The target is an HPt domain-containing protein from Sphingobacterium.

Target sequence: MSKYLYIQPDLIKNNMFGDDQMIKTFIGMYLTHCQTDFNNLSQAVEQQDLAEISSKAHHMKPTMAYIGAKELHVQFQVLETAARRGTDLALILPLFHDLKKQFNHVMMELDHFYSSLS

Starting nanobody, numbered sequentially along the chain: QVQLQESGGGLVQAGGSLRLSCTASGRTFSILTMGWFRQAPGKEREFVATVLMGDGYTDYADSVKGRFTISRDNAKNTVYLQMNSLKPEDTAVYYCAALVRTDRRYFYIENYWGQGTQVTVSS

Structure prediction before any mutation:
């Protein structure tokens, strides 16, 4: 039974050629830098800057794909596209609320996976 | 194409209540967010309330919190705006808006607007 609902450890291992030390090093960096990048997106939302929202959401997509967070990857794509089209921020904010909740779940799973590596 | 049809506007005395509704029709993959905006004469359109159609998360403009409630009926692709304790400052044309994903395969996100419904609050 998989412990992971949002990330794909097997995909991560395949992307890193199964080297546990390499995996642990990358995931450690991701736990820090991914949160920083998400905070930058959050700031763009707070500043109501659609161009920055689109840019920061775009930046998050490859990071999510790398860890196999398929659903969150789609959510960043939706947010990026809505912002790029100039959608009124009030229609975007509920999407960001849901995305933030899912992002926090992904980060929890990633931390657990990190701790499980030797 | 998606069409939004508002109803429920009208004339009401200050302190009174109105309920607006908005029904979305047409081909969609999913409706993501629906909401209400309003525009008073000579003023810019302003946000009133939104709801995330999936889990029902809502957001409100500060000026209407505690007086207005947005709700949804996913079976009917309809949202409602219950407006209580109406003030003359609430007088405006109220527009329904929807953010829609129109196709599953292609990431097409489109924003649609209704025609608007007049709400007039007399003192």
């Amino acid at each position: 039974m998989s412990k992971y609902l949002y990330i794909q450890p097997d995909l991560i291992k395949n992307n890193m050629f199964g080297d546990d030390q390499m995996i642990k090093t990358f995931i450690g960096m991701y736990l820090t830098h991914c949160q920083t990048d998400f905070n930058n997106l959050s700031q763009a939302v707070e500043q109501q800057d659609l161009a920055e929202i689109s840019s920061k959401a775009h930046h998050m997509k490859p990071t999510m794909a790398y860890i196999g967070a398929k659903e969150l990857h789609v959510q960043f794509q939706v947010l990026e596209t809505a912002a790029r089209r100039g959608t009124d921020l009030a229609l975007i904010l509920p999407l960001f609320h849901d995305l933030k909740k899912q992002f926090n779940h992904v980060m929890m799973e990633l931390d657990h996976f990190y701790s499980s590596l030797s | 194409q998606v069409q939004l049809q508002e109803s429920g506007g009208g004339l009401v005395q200050a302190g009174g209540s109105l309920r607006l509704s908005c029904t979305a029709s047409g081909r969609t993959f999913s409706i993501l967010t629906m909401g209400w905006f309003r525009q008073a004469p000579g003023k810019e359109r302003e946000f009133v309330a939104t709801v995330l159609m999936g889990d029902g998360y809502t957001d409100y403009a500060d000026s209407v919190k505690g007086r207005f409630t947005i709700s949804r009926d996913n079976a009917k692709n309809t949202v409602y705006l219950q407006m209580n304790s109406l003030k003359p400052e609430d007088t405006a044309v109220y527009y329904c808006a929807a953010l829609v994903r129109t196709d599953r395969r292609y990431f097409y996100i489109e924003n649609y607007w209704g025609q608007g419904t007049q709400v007039t609050v007399s003192s």

All structures and binding outcomes described here come from computation rather than measurement.

The first variant, F107Y/I109V in the binder's CDR3, scores above the starting design. Y107 keeps the contacts that phenylalanine made with target V74 and Q77 but loses the one with V78. V109, a carbon smaller than isoleucine, still rests against target V78, T81 and A82 and retains the backbone hydrogen bond to R85. The contacts offer no clear reason for the gain, and neither mutation can be credited alone. Both are carried forward as the running best.

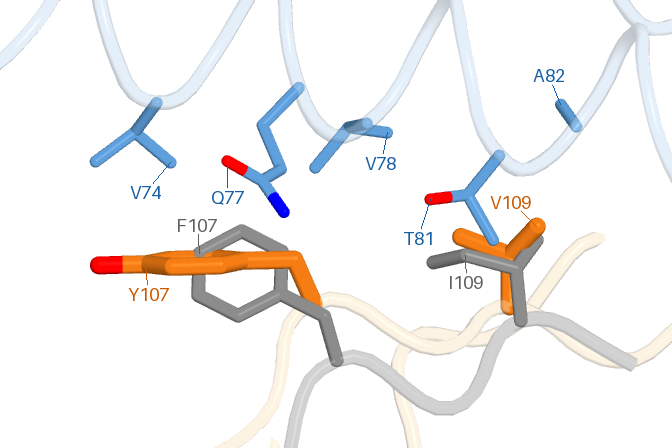
Binder mutations F107Y/I109V beside target V74, Q77, V78, T81 and A82, with old side chains in gray, new ones in orange and target residues in blue. Each close-up shows one of several predicted models, with close polar atoms joined by dashes; some don't hold up in repeat predictions, and the text doesn't count them.

With Y106G, also in CDR3, the modelled interaction gets stronger. The tyrosine had no consistent contact with the target, whereas G106 forms a backbone hydrogen bond to target T81. Binder L99 also gains a contact with target L91. Glycine can adopt backbone angles that other residues resist, which may let the loop settle against the helix bearing T81. G106 joins the running best.

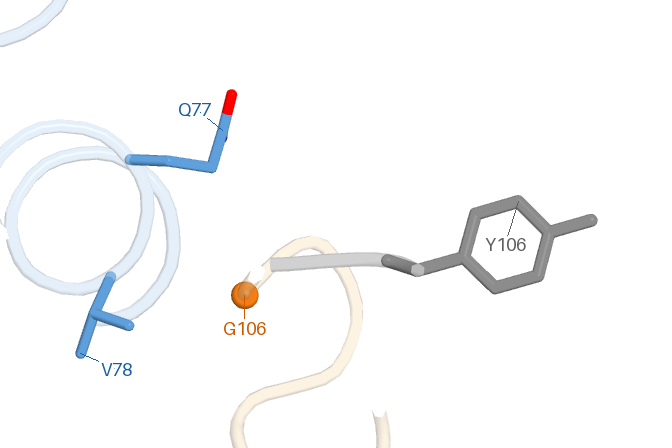
Y106G near target Q77 and V78, with the old binder superimposed on the new pose.

Y107F, which restores the original residue, scores level with the running best. Either ring lies against target Q77, so the hydroxyl appears to contribute little in this setting. This hints that I109V mattered more in the first variant, although the loop has since changed at position 106. Y107 stays.

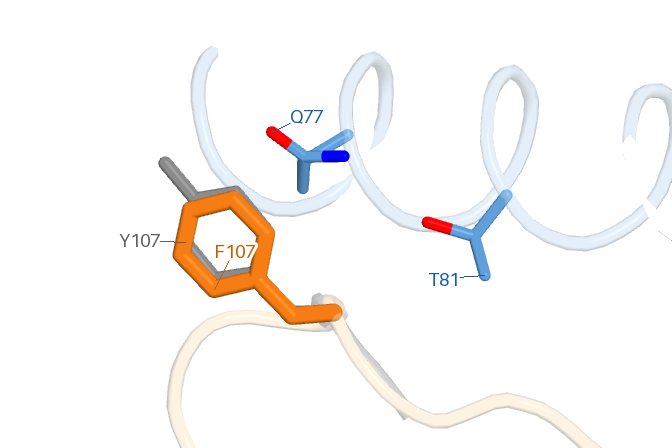
Y107F shown with target Q77 and T81.

T33V, in CDR1, gives a better predicted binder. Threonine touched target L91 and P94 and made a hydrogen bond to the L91 backbone. Valine gives up that bond and contacts P94 and L95 instead. Elsewhere, binder R101 now reaches target V78, while binder Y57 loses its contact with P94. Valine has nearly the shape of threonine, with a methyl in place of the hydroxyl, so this patch of leucines and proline seems to reward a nonpolar neighbour more than a hydrogen bond. The mutation is kept.

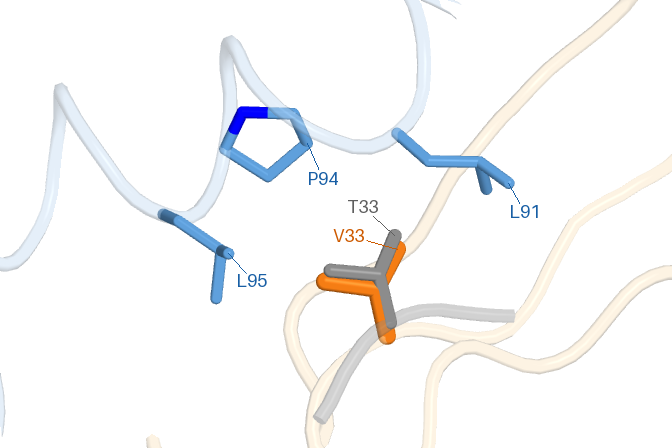
T33V alongside target L91, P94 and L95.

Y107F/V109L underperforms the running best in silico. The ring at 107 still contacts target Q77. L109 adds target A82 to the V78 and T81 contacts that valine makes in the running best, but it loses the backbone hydrogen bond to R85. Binder A97 and L99 both lose target L91, and R101 loses V78, although V33 picks up L91 and Y57 regains P94. Since Y107F alone made no difference, leucine is the likelier cause. Its longer side chain may displace the CDR3 backbone, and the pair is not retained.

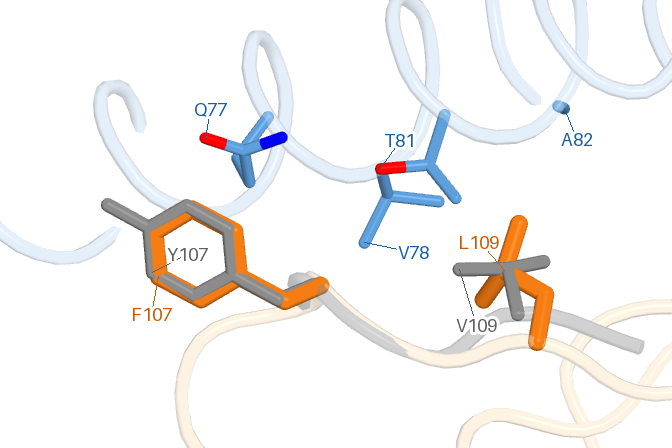
Y107F/V109L with target Q77, V78, T81 and A82.

The CDR3 pair L99Y/G106F scores far below the running best. The complex cannot be modelled with confidence, so no new contacts can be assigned. Previously, L99 lay against target T87, L91 and L95, and G106 made its backbone hydrogen bond to T81. A tyrosine may be too large for the leucine's site, and a phenylalanine may restrict the loop at 106, but this variant cannot separate the two effects. Both mutations are dropped.

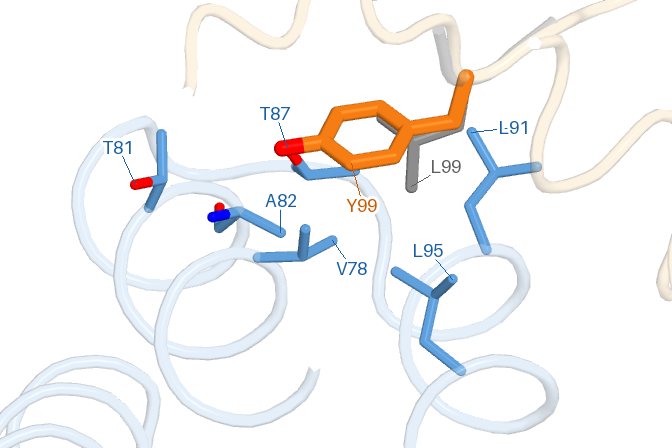
L99Y shown with target V78, T81, A82, T87, L91 and L95.

Y57R, in CDR2, is predicted to destabilize the complex. Arginine contacts target H97, as tyrosine did, and forms no new salt bridge. Target L91 meanwhile gains binder V33 as a neighbour and loses A97. These small shifts do little to explain the result, though a flexible, charged side chain may suit the histidine less well than an aromatic ring. The running best keeps Y57.

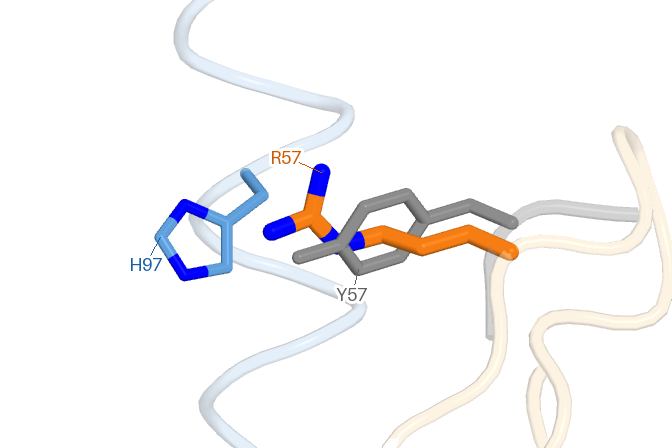
Y57R next to target H97.

V109F is a much poorer predicted binder than the running best. Phenylalanine contacts target V78, T81 and A82 and preserves the backbone hydrogen bond to R85, but the rest of CDR3 changes around it. Binder Y107 now touches target H73 and V74 and hydrogen bonds to H73, while G106 loses its bond to T81 and R101 loses V78. The large ring probably forces the loop to rearrange, and the new contacts do not appear to compensate. Valine is retained.

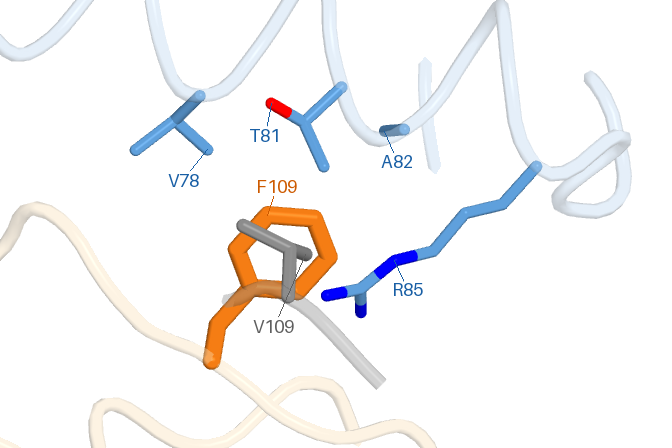
V109F among target V78, T81, A82 and R85.

When CDR3 carries R101N, the modelled interaction gets much weaker. Arginine lay against target V78, which the shorter asparagine only grazes. Binder Y107 gains target V74, but the backbone hydrogen bonds from binder G106 to target T81 and from binder V109 to target R85 both disappear. The long arginine side chain may therefore help hold the loop in its binding shape as well as covering V78. R101 remains in place.

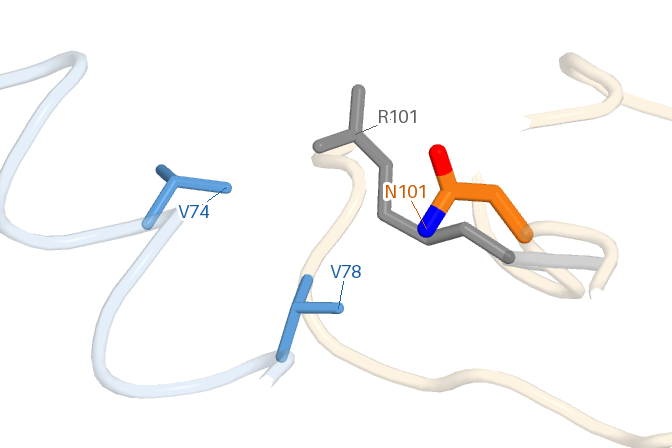
R101N near target V74 and V78.

G106M falls far below the running best in the predictions. Methionine reaches target V74, but the backbone hydrogen bond to T81 is lost. Binder R101 also loses target V78, while V33 gains L91. An added hydrophobic contact seems a poor exchange for the backbone arrangement that glycine allows, and the mutation is discarded.

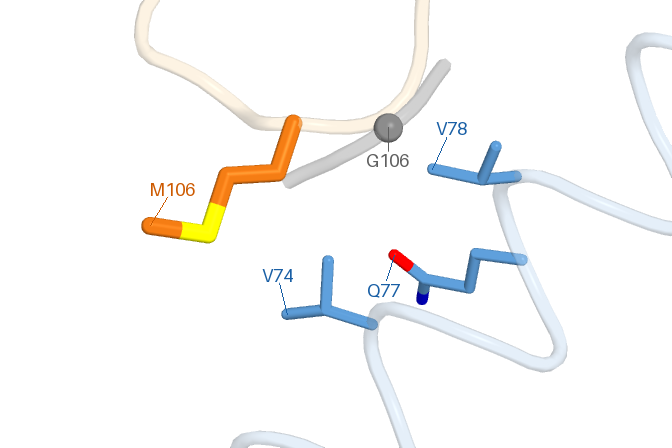
G106M with target V74, Q77 and V78.

G106D scores below the running best. Aspartate makes no lasting contact with the target, and the hydrogen bond to T81 again disappears, this time with no other contact changing. A small polar side chain thus shares this loss with the larger, nonpolar methionine, which suggests that the position depends on having no side chain at all. Glycine is kept.

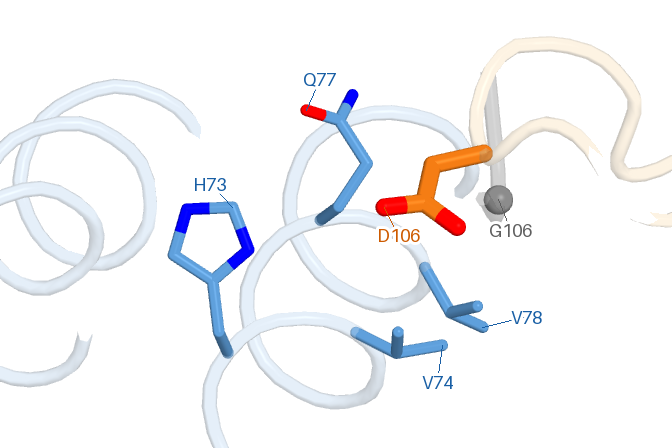
G106D shown with target H73, V74, Q77 and V78.

G106Y/Y107F, which returns both positions to their starting residues, yields a poorer predicted binder. Y106 has no consistent target contact and lacks the hydrogen bond to T81. F107 touches target V74 as well as Q77, and binder V33 gains L91, but R101 loses V78. The earlier neutral result for Y107F points to the loss of glycine as the main cause. The running best is unchanged.

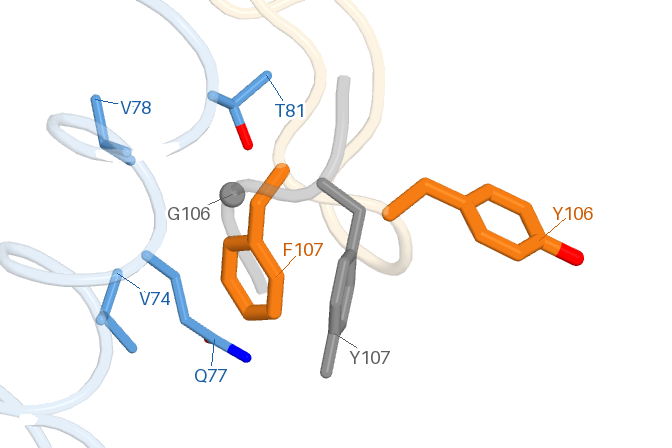
G106Y/Y107F beside target V74, Q77, V78 and T81.

G106Y on its own underperforms in silico. Tyrosine again finds no steady partner on the target, the hydrogen bond to T81 is absent, and binder R101 loses target V78 while Y107 gains V74. The substitution at 106 is therefore enough to lower the predicted binding, whichever ring occupies 107. G106 stays.

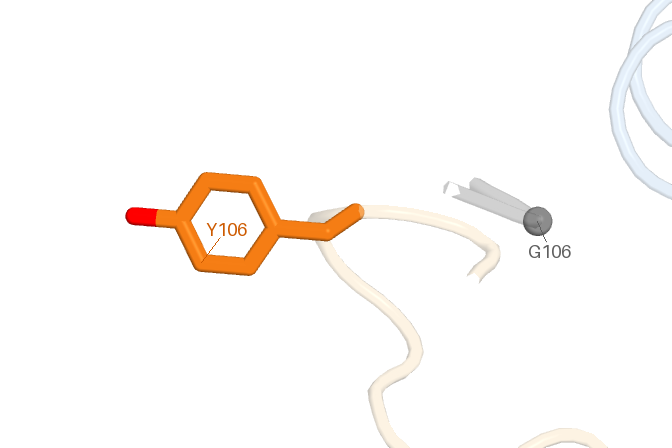
G106Y with the old binder superimposed on the new pose, and no target residue near enough to be drawn.

The CDR2 pair G54S/Y57W is predicted to stabilize the complex. G54 had no persistent target contact, whereas the serine forms a hydrogen bond to target D98. W57 keeps the contact with target H97 and extends to P94, which tyrosine no longer touched in the running best. A hydroxyl is a good partner for a carboxylate, and the broad indole ring can span both proline and histidine. Either mutation or both could account for the gain, and they enter the running best together.

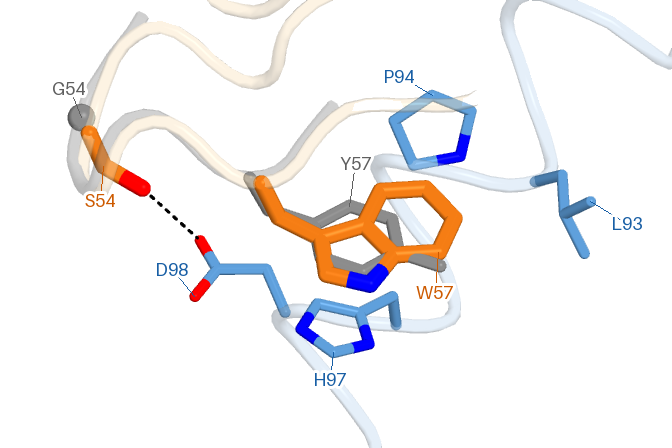
G54S/Y57W with target L93, P94, H97 and D98.

T102I, in CDR3, leaves the modelled interaction about as strong as before. Neither threonine nor isoleucine makes a steady contact with the target, and the only change is that binder A97 loses target L91. The position appears to lie outside the interface, where extra hydrophobic surface has nothing to meet. T102 is retained.

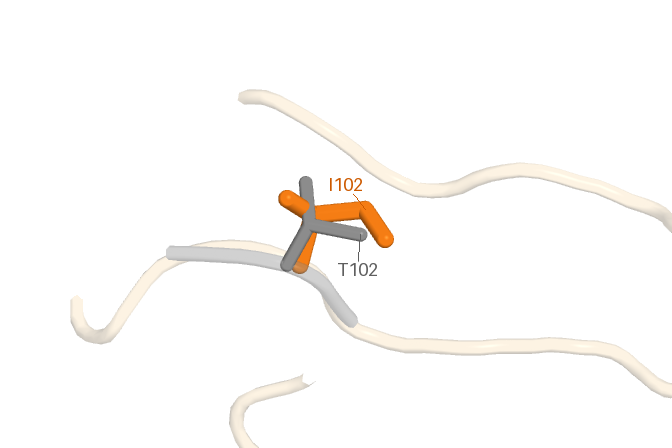
T102I, with no target residue close enough to be shown.

V109E scores far below the running best. Glutamate forms a hydrogen bond to target T81 and keeps the backbone bond to R85, but valine's packing against V78 and T81 is gone. Binder G106 loses its hydrogen bond to T81, S54 loses its bond to D98, and L99 loses T87. A charged group is probably costly on this largely nonpolar patch, and the disturbance reaches as far as CDR2. The mutation is not carried forward.

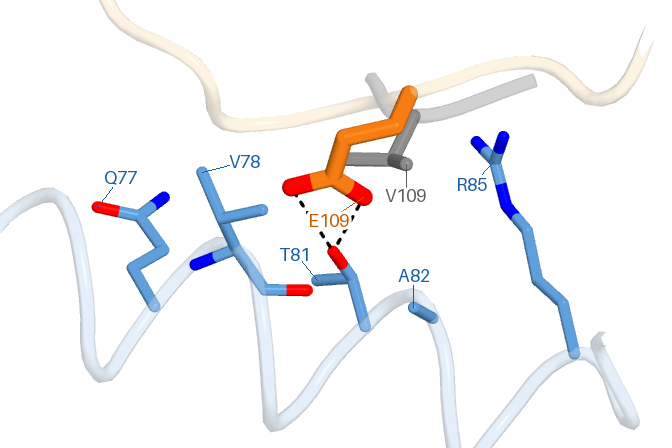
V109E beside target Q77, V78, T81, A82 and R85.

The best design overall carries T33V/G54S/Y57W/Y106G/F107Y/I109V. It scores far above the starting nanobody, and its interface is modelled with confidence.

Final sequence: QVQLQESGGGLVQAGGSLRLSCTASGRTFSILVMGWFRQAPGKEREFVATVLMSDGWTDYADSVKGRFTISRDNAKNTVYLQMNSLKPEDTAVYYCAALVRTDRRGYYVENYWGQGTQVTVSS

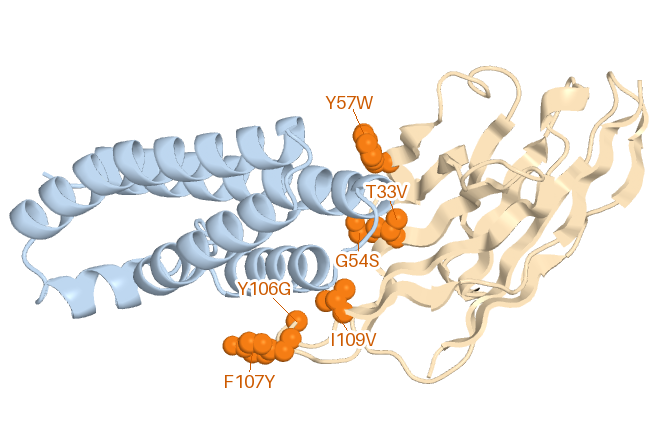
The whole final complex, with the target in pale blue, the binder in pale orange and the side chains that differ from the start as orange spheres.

The predictions favor a binder that covers the target's nonpolar stretch of A90, L91, P94 and L95 with hydrophobic side chains. Binder L32, V33, L52, A97 and L99 do this together with framework F37 and F47, and valine is preferred to threonine at 33. At the polar edge of this stretch, the favored CDR2 combines a serine at 54, hydrogen bonded to target D98, with a tryptophan at 57 against P94 and H97. Salt bridges from binder D55 to target K101 and from binder E110 to target R85 appear in both the starting and final models, although D55 also sits near the like charge of D98 and neither position was varied.

Along the target helix from Q77 to R85, the predictions favor a CDR3 that keeps its backbone hydrogen bonds to T81 and R85. This calls for glycine at binder position 106, a compact nonpolar valine at 109 and the long arginine at 101 against target V78. Tyrosine and phenylalanine serve about equally at 107, as do threonine and isoleucine at 102. The changes to avoid are any of the tested side chains at 106, a larger or charged residue at 109, asparagine at 101, arginine at 57 and the combination L99Y/G106F. Across these variants, new side-chain contacts in CDR3 do not make up for losing the loop's backbone hydrogen bonds to the target.